Interviewer: What surface of the target does this nanobody cover?

Designer: A patch near the N-terminus of Rv2669, an uncharacterized N-acetyltransferase from Mycobacterium tuberculosis, made of helical stretches and the proline-rich loop between them. All structures and binding outcomes here come from computation, and none is a laboratory measurement.

Interviewer: The target sequence is: MTDADELAAVAARTFPLACPPAVAPEHIASFVDANLSSARFAEYLTDPRRAILTARHDGRIVGYAMLIRGDDRDVELSKLYLLPGYHGTGAAAALMHKVLATAADWGALRVWLGVNQKNQRAQRFYAKTGFKINGTRTFRLGAHHENDYVMVRELV

The starting nanobody is: QVQLQESGGGLVQAGGSLRLSCAASAAITDDVRVGWYRQAPGKERAAAAAAYGGTYKTAADSVKGRFTISRDNAKNTVYLQMNSLKPEDTAVYYCAALSFSGGPKVYWGQGTQVTVSS

The predicted pose of the binder on its target:
Amino acid sequence: MTDADELAAVAARTFPLACPPAVAPEHIASFVDANLSSARFAEYLTDPRRAILTARHDGRIVGYAMLIRGDDRDVELSKLYLLPGYHGTGAAAALMHKVLATAADWGALRVWLGVNQKNQRAQRFYAKTGFKINGTRTFRLGAHHENDYVMVRELV
Amino acid sequence: QVQLQESGGGLVQAGGSLRLSCAASAAITDDVRVGWYRQAPGKERAAAAAAYGGTYKTAADSVKGRFTISRDNAKNTVYLQMNSLKPEDTAVYYCAALSFSGGPKVYWGQGTQVTVSS
Repeated sequence: MTDADELAAVAARTFPLACPPAVAPEHIASFVDANLSSARFAEYLTDPRRAILTARHDGRIVGYAMLIRGDDRDVELSKLYLLPGYHGTGAAAALMHKVLATAADWGALRVWLGVNQKNQRAQRFYAKTGFKINGTRTFRLGAHHENDYVMVRELV
Repeated sequence: QVQLQESGGGLVQAGGSLRLSCAASAAITDDVRVGWYRQAPGKERAAAAAAYGGTYKTAADSVKGRFTISRDNAKNTVYLQMNSLKPEDTAVYYCAALSFSGGPKVYWGQGTQVTVSS
């Protein structure tokens, strides 16, 4: 449970950075409380369909990724976040390496993710790590709808 | 309970500048997300700018390059510098703080009127 508390704290500090300016603070607060609490991370850590991978500096969690096993040997990269001080340090690439290694160990055929169409920095990172745009989807956060690209990396 | 009090609104001609202030009754630390939101007549409240952590800042596309959010944690105060004002910037401006200590909580100010004449 110590990791769950630390993950929840990191998630609360990182999720709002990914939120578009238009998202009301109440919707951010509600999402964090419902999905990114310590209790929820404790559930995620014990869910056999999920894996949480961490980036650490000096023993502290500074970033994390979450994988979700899907049907037909698909794996979703559901979350990949770093504290702001660790952007551009190679920590994102190292975390992605762990993601891809874990998906391969699960026998996945592909990894997929959604990324906001306006988030060009994240899109460039995913492209450099082998993901390609494969479609679109709408992501809802409170009353707002955001448009995502669906990006896919084939593993075989 | 945290109280937020805005000041600095008023009437200004197009092309002018205003600086809004938001004083908080409790500490504003880097783990508090602060923001300025505005509501124009007949419209829904919309974000103008937000800041979080030591260095993260964002602004809505409509005000990018003209509005700058800043904070002075020692004074528990958040600022919105508004330059090159346009009549479309006319709105009630609200300060908000989102704290994560003891679970996520949102606090709103009462609002300050900004009117930009052509």

Numbering runs sequentially along each chain, with no antibody scheme. Each variant is compared with the working design, the best so far. What does V106K, in the binder's CDR3, do?

Designer: It brings a large predicted loss. Val106 rests against the target's Pro25 and Glu26, and with lysine the model finds no reliable binding arrangement. A positive charge near glutamate looks attractive, but a compact, nonpolar side chain may matter more here.

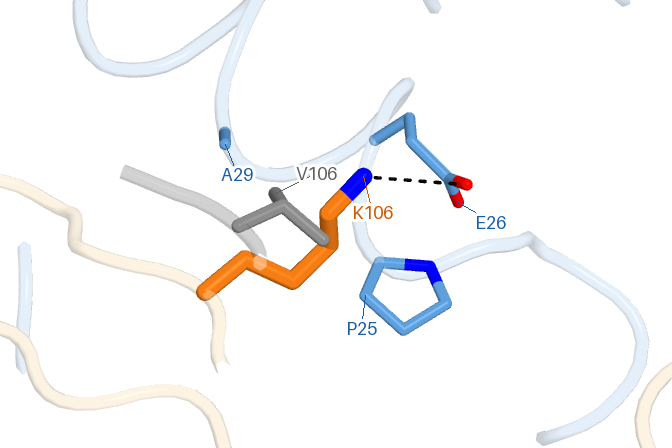
V106K near the target's Pro25, Glu26 and Ala29, with the old side chain gray, the new one orange and target residues blue. In every panel, a dashed line is a polar contact in that particular model; the description keeps to bonds found in a majority of the models.

Interviewer: And L98V, also in CDR3?

Designer: That variant ranks lower. Leu98 lies against the target's Ile28 and Ala29. Valine is also hydrophobic but a carbon shorter, so it may not reach that helix as well. Its placement is too uncertain to confirm this.

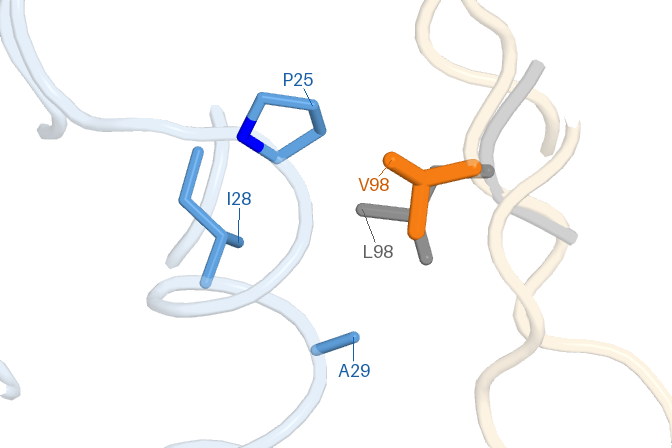
L98V near the target's Pro25, Ile28 and Ala29.

Interviewer: What about Y52W in CDR2, with A96R and V106T in CDR3?

Designer: By the model, that is much less likely to bind. The binder's Tyr52 hydrogen-bonds to the backbone of the target's Ala12 and contacts Arg13, Pro16 and Leu17, while Ala96 only grazes Pro25. The variant drops that hydroxyl, adds bulk at 52 and 96, and makes 106 more polar. No dependable complex emerges, and the causes can't be separated.

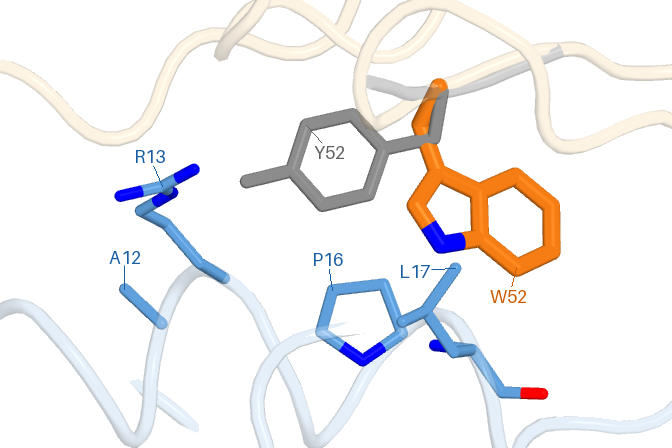
Y52W, overlaid on the earlier pose, near the target's Ala12, Arg13, Pro16 and Leu17.

Interviewer: How does V106P fare?

Designer: It gives a predicted loss, though a smaller one than lysine. The model can't place it with confidence. Proline keeps a small nonpolar group for the target's Pro25 and Glu26, but it restricts the backbone and removes an amide hydrogen, which may disturb the end of CDR3.

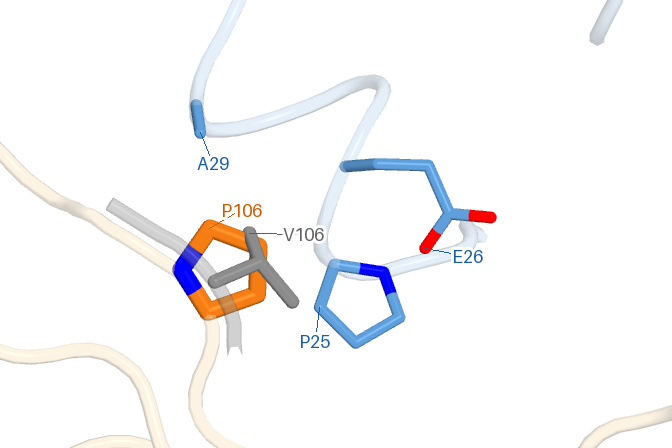
V106P near the target's Pro25, Glu26 and Ala29.

Interviewer: And F100W, in the middle of CDR3?

Designer: It ranks far lower. Phe100 sits among the target's Ala12, Pro16 and Val32, a nonpolar cluster suited to a plain aromatic ring. Tryptophan may be too large for it, although there is no trustworthy pose to inspect.

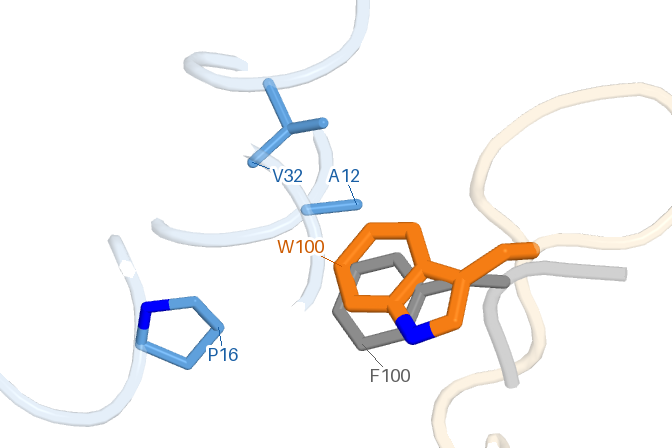
F100W near the target's Ala12, Pro16 and Val32.

Interviewer: Suppose F100Y comes with P104R, in the same loop?

Designer: The pair produces a large predicted loss. The binder's Pro104 lies along the target's Ala29, Val32 and Asp33. Arginine could in principle pair with Asp33, but it gives up proline's rigidity, while tyrosine adds a polar group at 100. The binding mode becomes uncertain, and either replacement could be responsible.

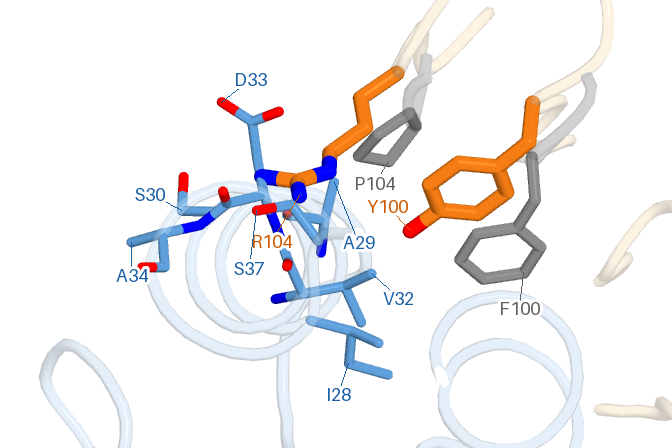
F100Y and P104R, overlaid on the earlier pose, near the target's Ile28, Ala29, Val32 and Asp33.

Interviewer: What happens with F100K and V106M?

Designer: The variant ranks much lower. Lysine puts a charge where the binder's Phe100 meets nonpolar side chains, and methionine is longer and more flexible than Val106. Either could spoil the fit, and the model settles on no clear arrangement.

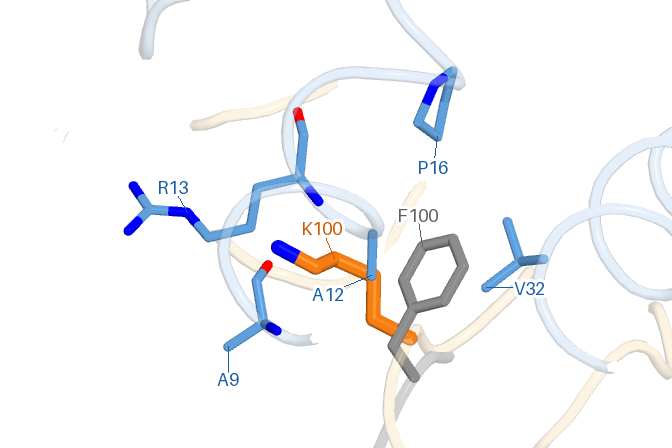
F100K, overlaid on the earlier pose, near the target's Ala12, Arg13, Pro16 and Val32.

Interviewer: How about Y52K, T58M and A59Y, all in CDR2?

Designer: Together they make binding far less likely, by the model. The binder's Thr58 contacts the target's Pro21, which Ala59 only brushes, and both become larger. Lysine at 52 removes the ring and brings a positive charge near the target's Arg13. That is a plausible problem, but three changes and no reliable structure leave it unproven.

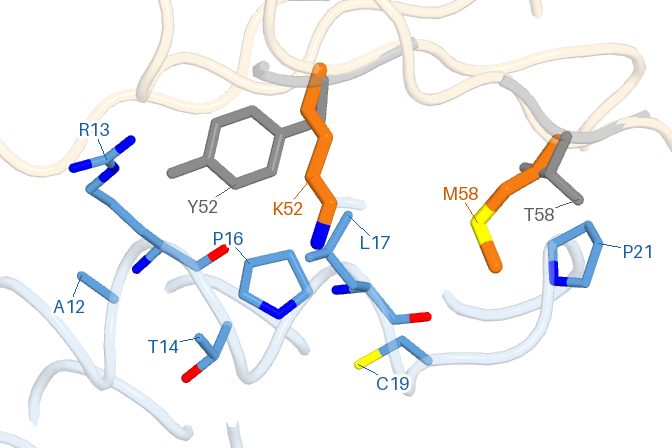
Y52K and T58M, overlaid on the earlier pose, near the target's Arg13, Pro16, Leu17 and Pro21.

Interviewer: What does L98D do?

Designer: The predicted loss is large. Aspartate is short and charged, and the side chains of the target's Ile28 and Ala29 offer nothing to compensate for taking it out of water. The pose is again unresolved, but alongside valine's result, this suggests that 98 needs both reach and hydrophobicity.

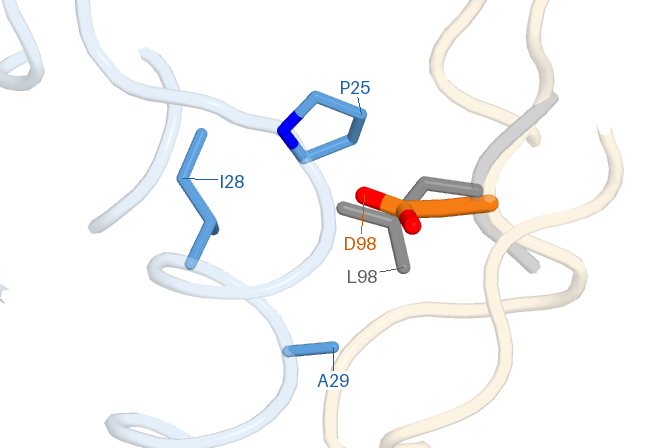
L98D, overlaid on the earlier pose, near the target's Pro25, Ile28 and Ala29.

Interviewer: And F100Y by itself?

Designer: It ranks far lower too. One added hydroxyl is enough to leave the model without a convincing complex. As with tryptophan, I infer that the space by the target's Ala12, Pro16 and Val32 tolerates little extra size or polarity. So the earlier pair's loss need not involve P104R.

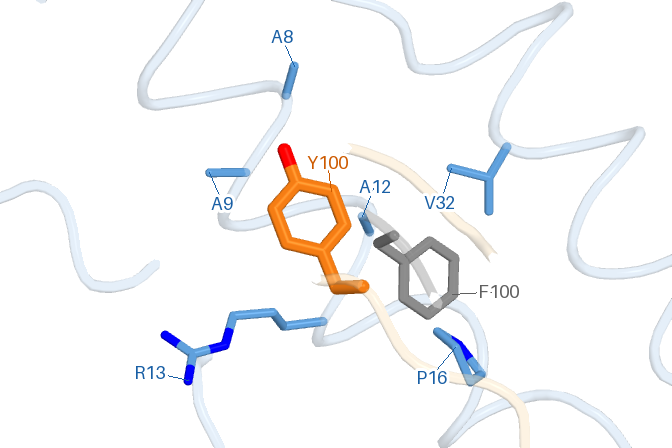
F100Y near the target's Ala12, Arg13, Pro16 and Val32.

Interviewer: What about R33W, in CDR1?

Designer: That is a predicted gain, and it becomes the working design. The binder's Arg33 touches the target's Ile28, whereas Trp33 lies against Pro16 and Leu17. A broad ring probably suits this nonpolar surface better than a charged chain. The pose also shifts: the binder's Tyr52 loses contact with Pro16 and Leu17, and hydrogen-bonds to Arg13 instead of the Ala12 backbone.

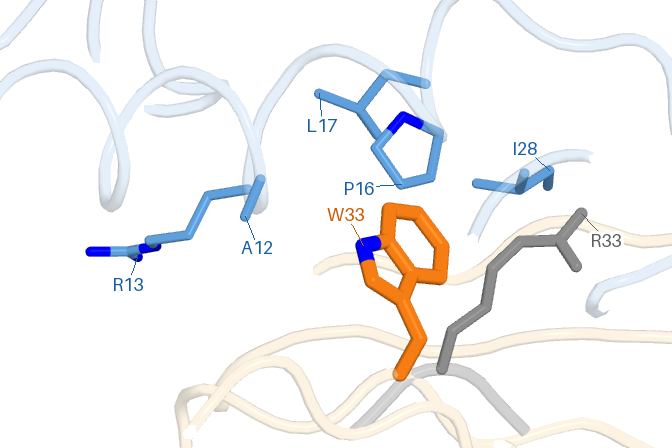
R33W near the target's Pro16, Leu17 and Ile28.

Interviewer: On that design, what do V34T in CDR1 and G54P in CDR2 do?

Designer: The variant ranks higher, so both carry forward. Position 34 has no consistent target contact before or after, and Pro54 only skims the target's Arg13, which glycine doesn't reliably reach. Elsewhere, the binder's Tyr52 trades its Arg13 hydrogen bond back for the Ala12 one and regains Leu17, while Phe100 picks up Pro16. Trp33 loses Leu17, and the binder's Ala47 loses Pro21. Proline may steady CDR2, but neither replacement can be credited alone.

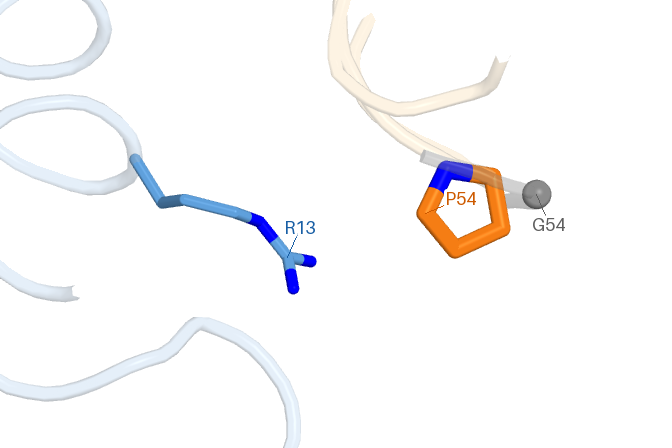
G54P near the target's Arg13.

Interviewer: How do Y52F and T58D in CDR2 fare with S101P in CDR3?

Designer: They bring a large predicted loss. Phe52 keeps the target's Arg13 and Leu17 but loses Pro16 and, lacking a hydroxyl, the Ala12 hydrogen bond. Asp58 grazes Pro21 just as threonine does, and the binder's Ala47 regains it. Position 101 stays clear of the target, although proline there might distort the loop carrying Phe100. The contacts don't fully explain so large a drop.

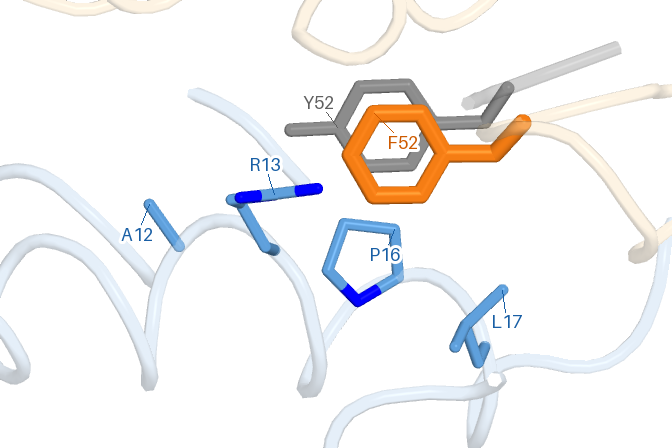
Y52F near the target's Ala12, Arg13, Pro16 and Leu17.

Interviewer: And Y52F and T58D with T55D, also in CDR2?

Designer: This one is more likely to bind, by the model, and becomes the working design. Phe52 contacts the target's Arg13, Pro16 and Leu17, so the tyrosine's hydrogen bond appears dispensable here. Asp58 sits more fully against Pro21, while position 55 makes no regular contact as either residue. The binder's Asp31 now reaches Arg13, Trp33 reaches Cys19, and Ala50 reaches Pro21.

The previous variant shares Y52F and T58D, so the difference comes from adding T55D, omitting S101P, or both. Extra negative charge might suit the neighborhood of Arg13, but that is only an inference.

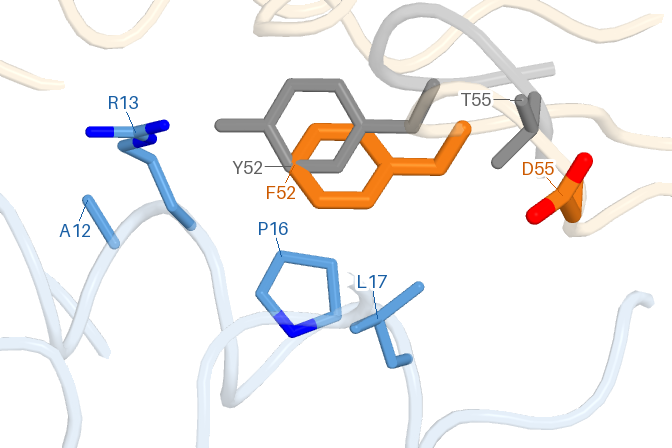
Y52F and T55D, with the target's Ala12, Arg13, Pro16 and Leu17.

Interviewer: What does K57A, in CDR2, do?

Designer: The ranking is essentially unchanged, and the working design keeps Lys57. Neither side chain holds a contact with the target, which fits a position that contributes little to the interface.

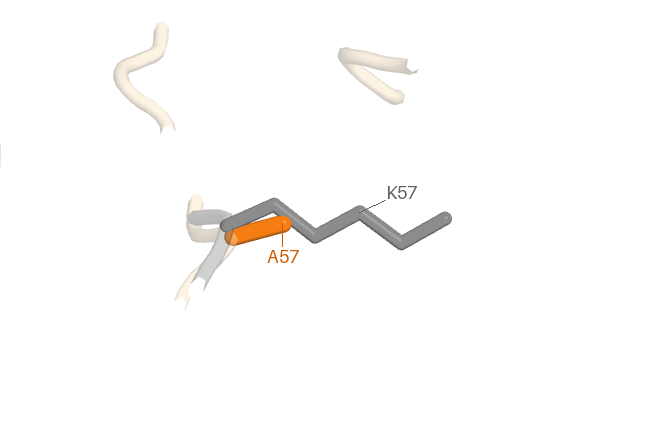
K57A, with no target residue close enough to be drawn.

Interviewer: Which design is best overall?

Designer: The one carrying R33W, V34T, Y52F, G54P, T55D and T58D. It ranks far higher than the start, though its predicted interface is only moderately confident.

Its sequence is: QVQLQESGGGLVQAGGSLRLSCAASAAITDDVWTGWYRQAPGKERAAAAAAFGPDYKDAADSVKGRFTISRDNAKNTVYLQMNSLKPEDTAVYYCAALSFSGGPKVYWGQGTQVTVSS

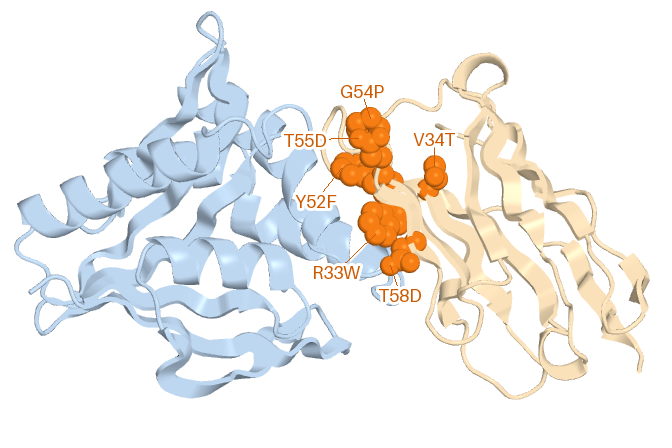
The whole final complex, with the target pale blue, the binder pale orange and side chains that differ from the start as orange spheres.

Interviewer: So what does this target want from a binder?

Designer: The predictions favor well-fitted, mostly nonpolar side chains. In CDR3, that means Leu98 against the target's Pro25, Ile28 and Ala29, Phe100 among Ala12, Pro16 and Val32, and compact Val106 over Pro25 and Glu26. The binder's Pro104 covers Ala29, Val32 and Asp33, though it is never replaced alone.

They also favor aromatic rings beside the target's Pro16 and Leu17, supplied by the binder's Trp33, Phe52 and Tyr56. Framework residues Tyr37 and Trp108 cover the target's Pro25, and Ala50 and Asp58 meet Pro21. Polar links complete the modelled interface: the binder's Asp31 forms a salt bridge with Arg13, Tyr56 hydrogen-bonds to the Cys19 backbone, and Trp108 to Glu26.

The predictions argue against shortening or charging position 98, adding bulk or a hydroxyl at 100, and putting lysine or proline at 106. Proline at 101 is suspect, on weaker evidence.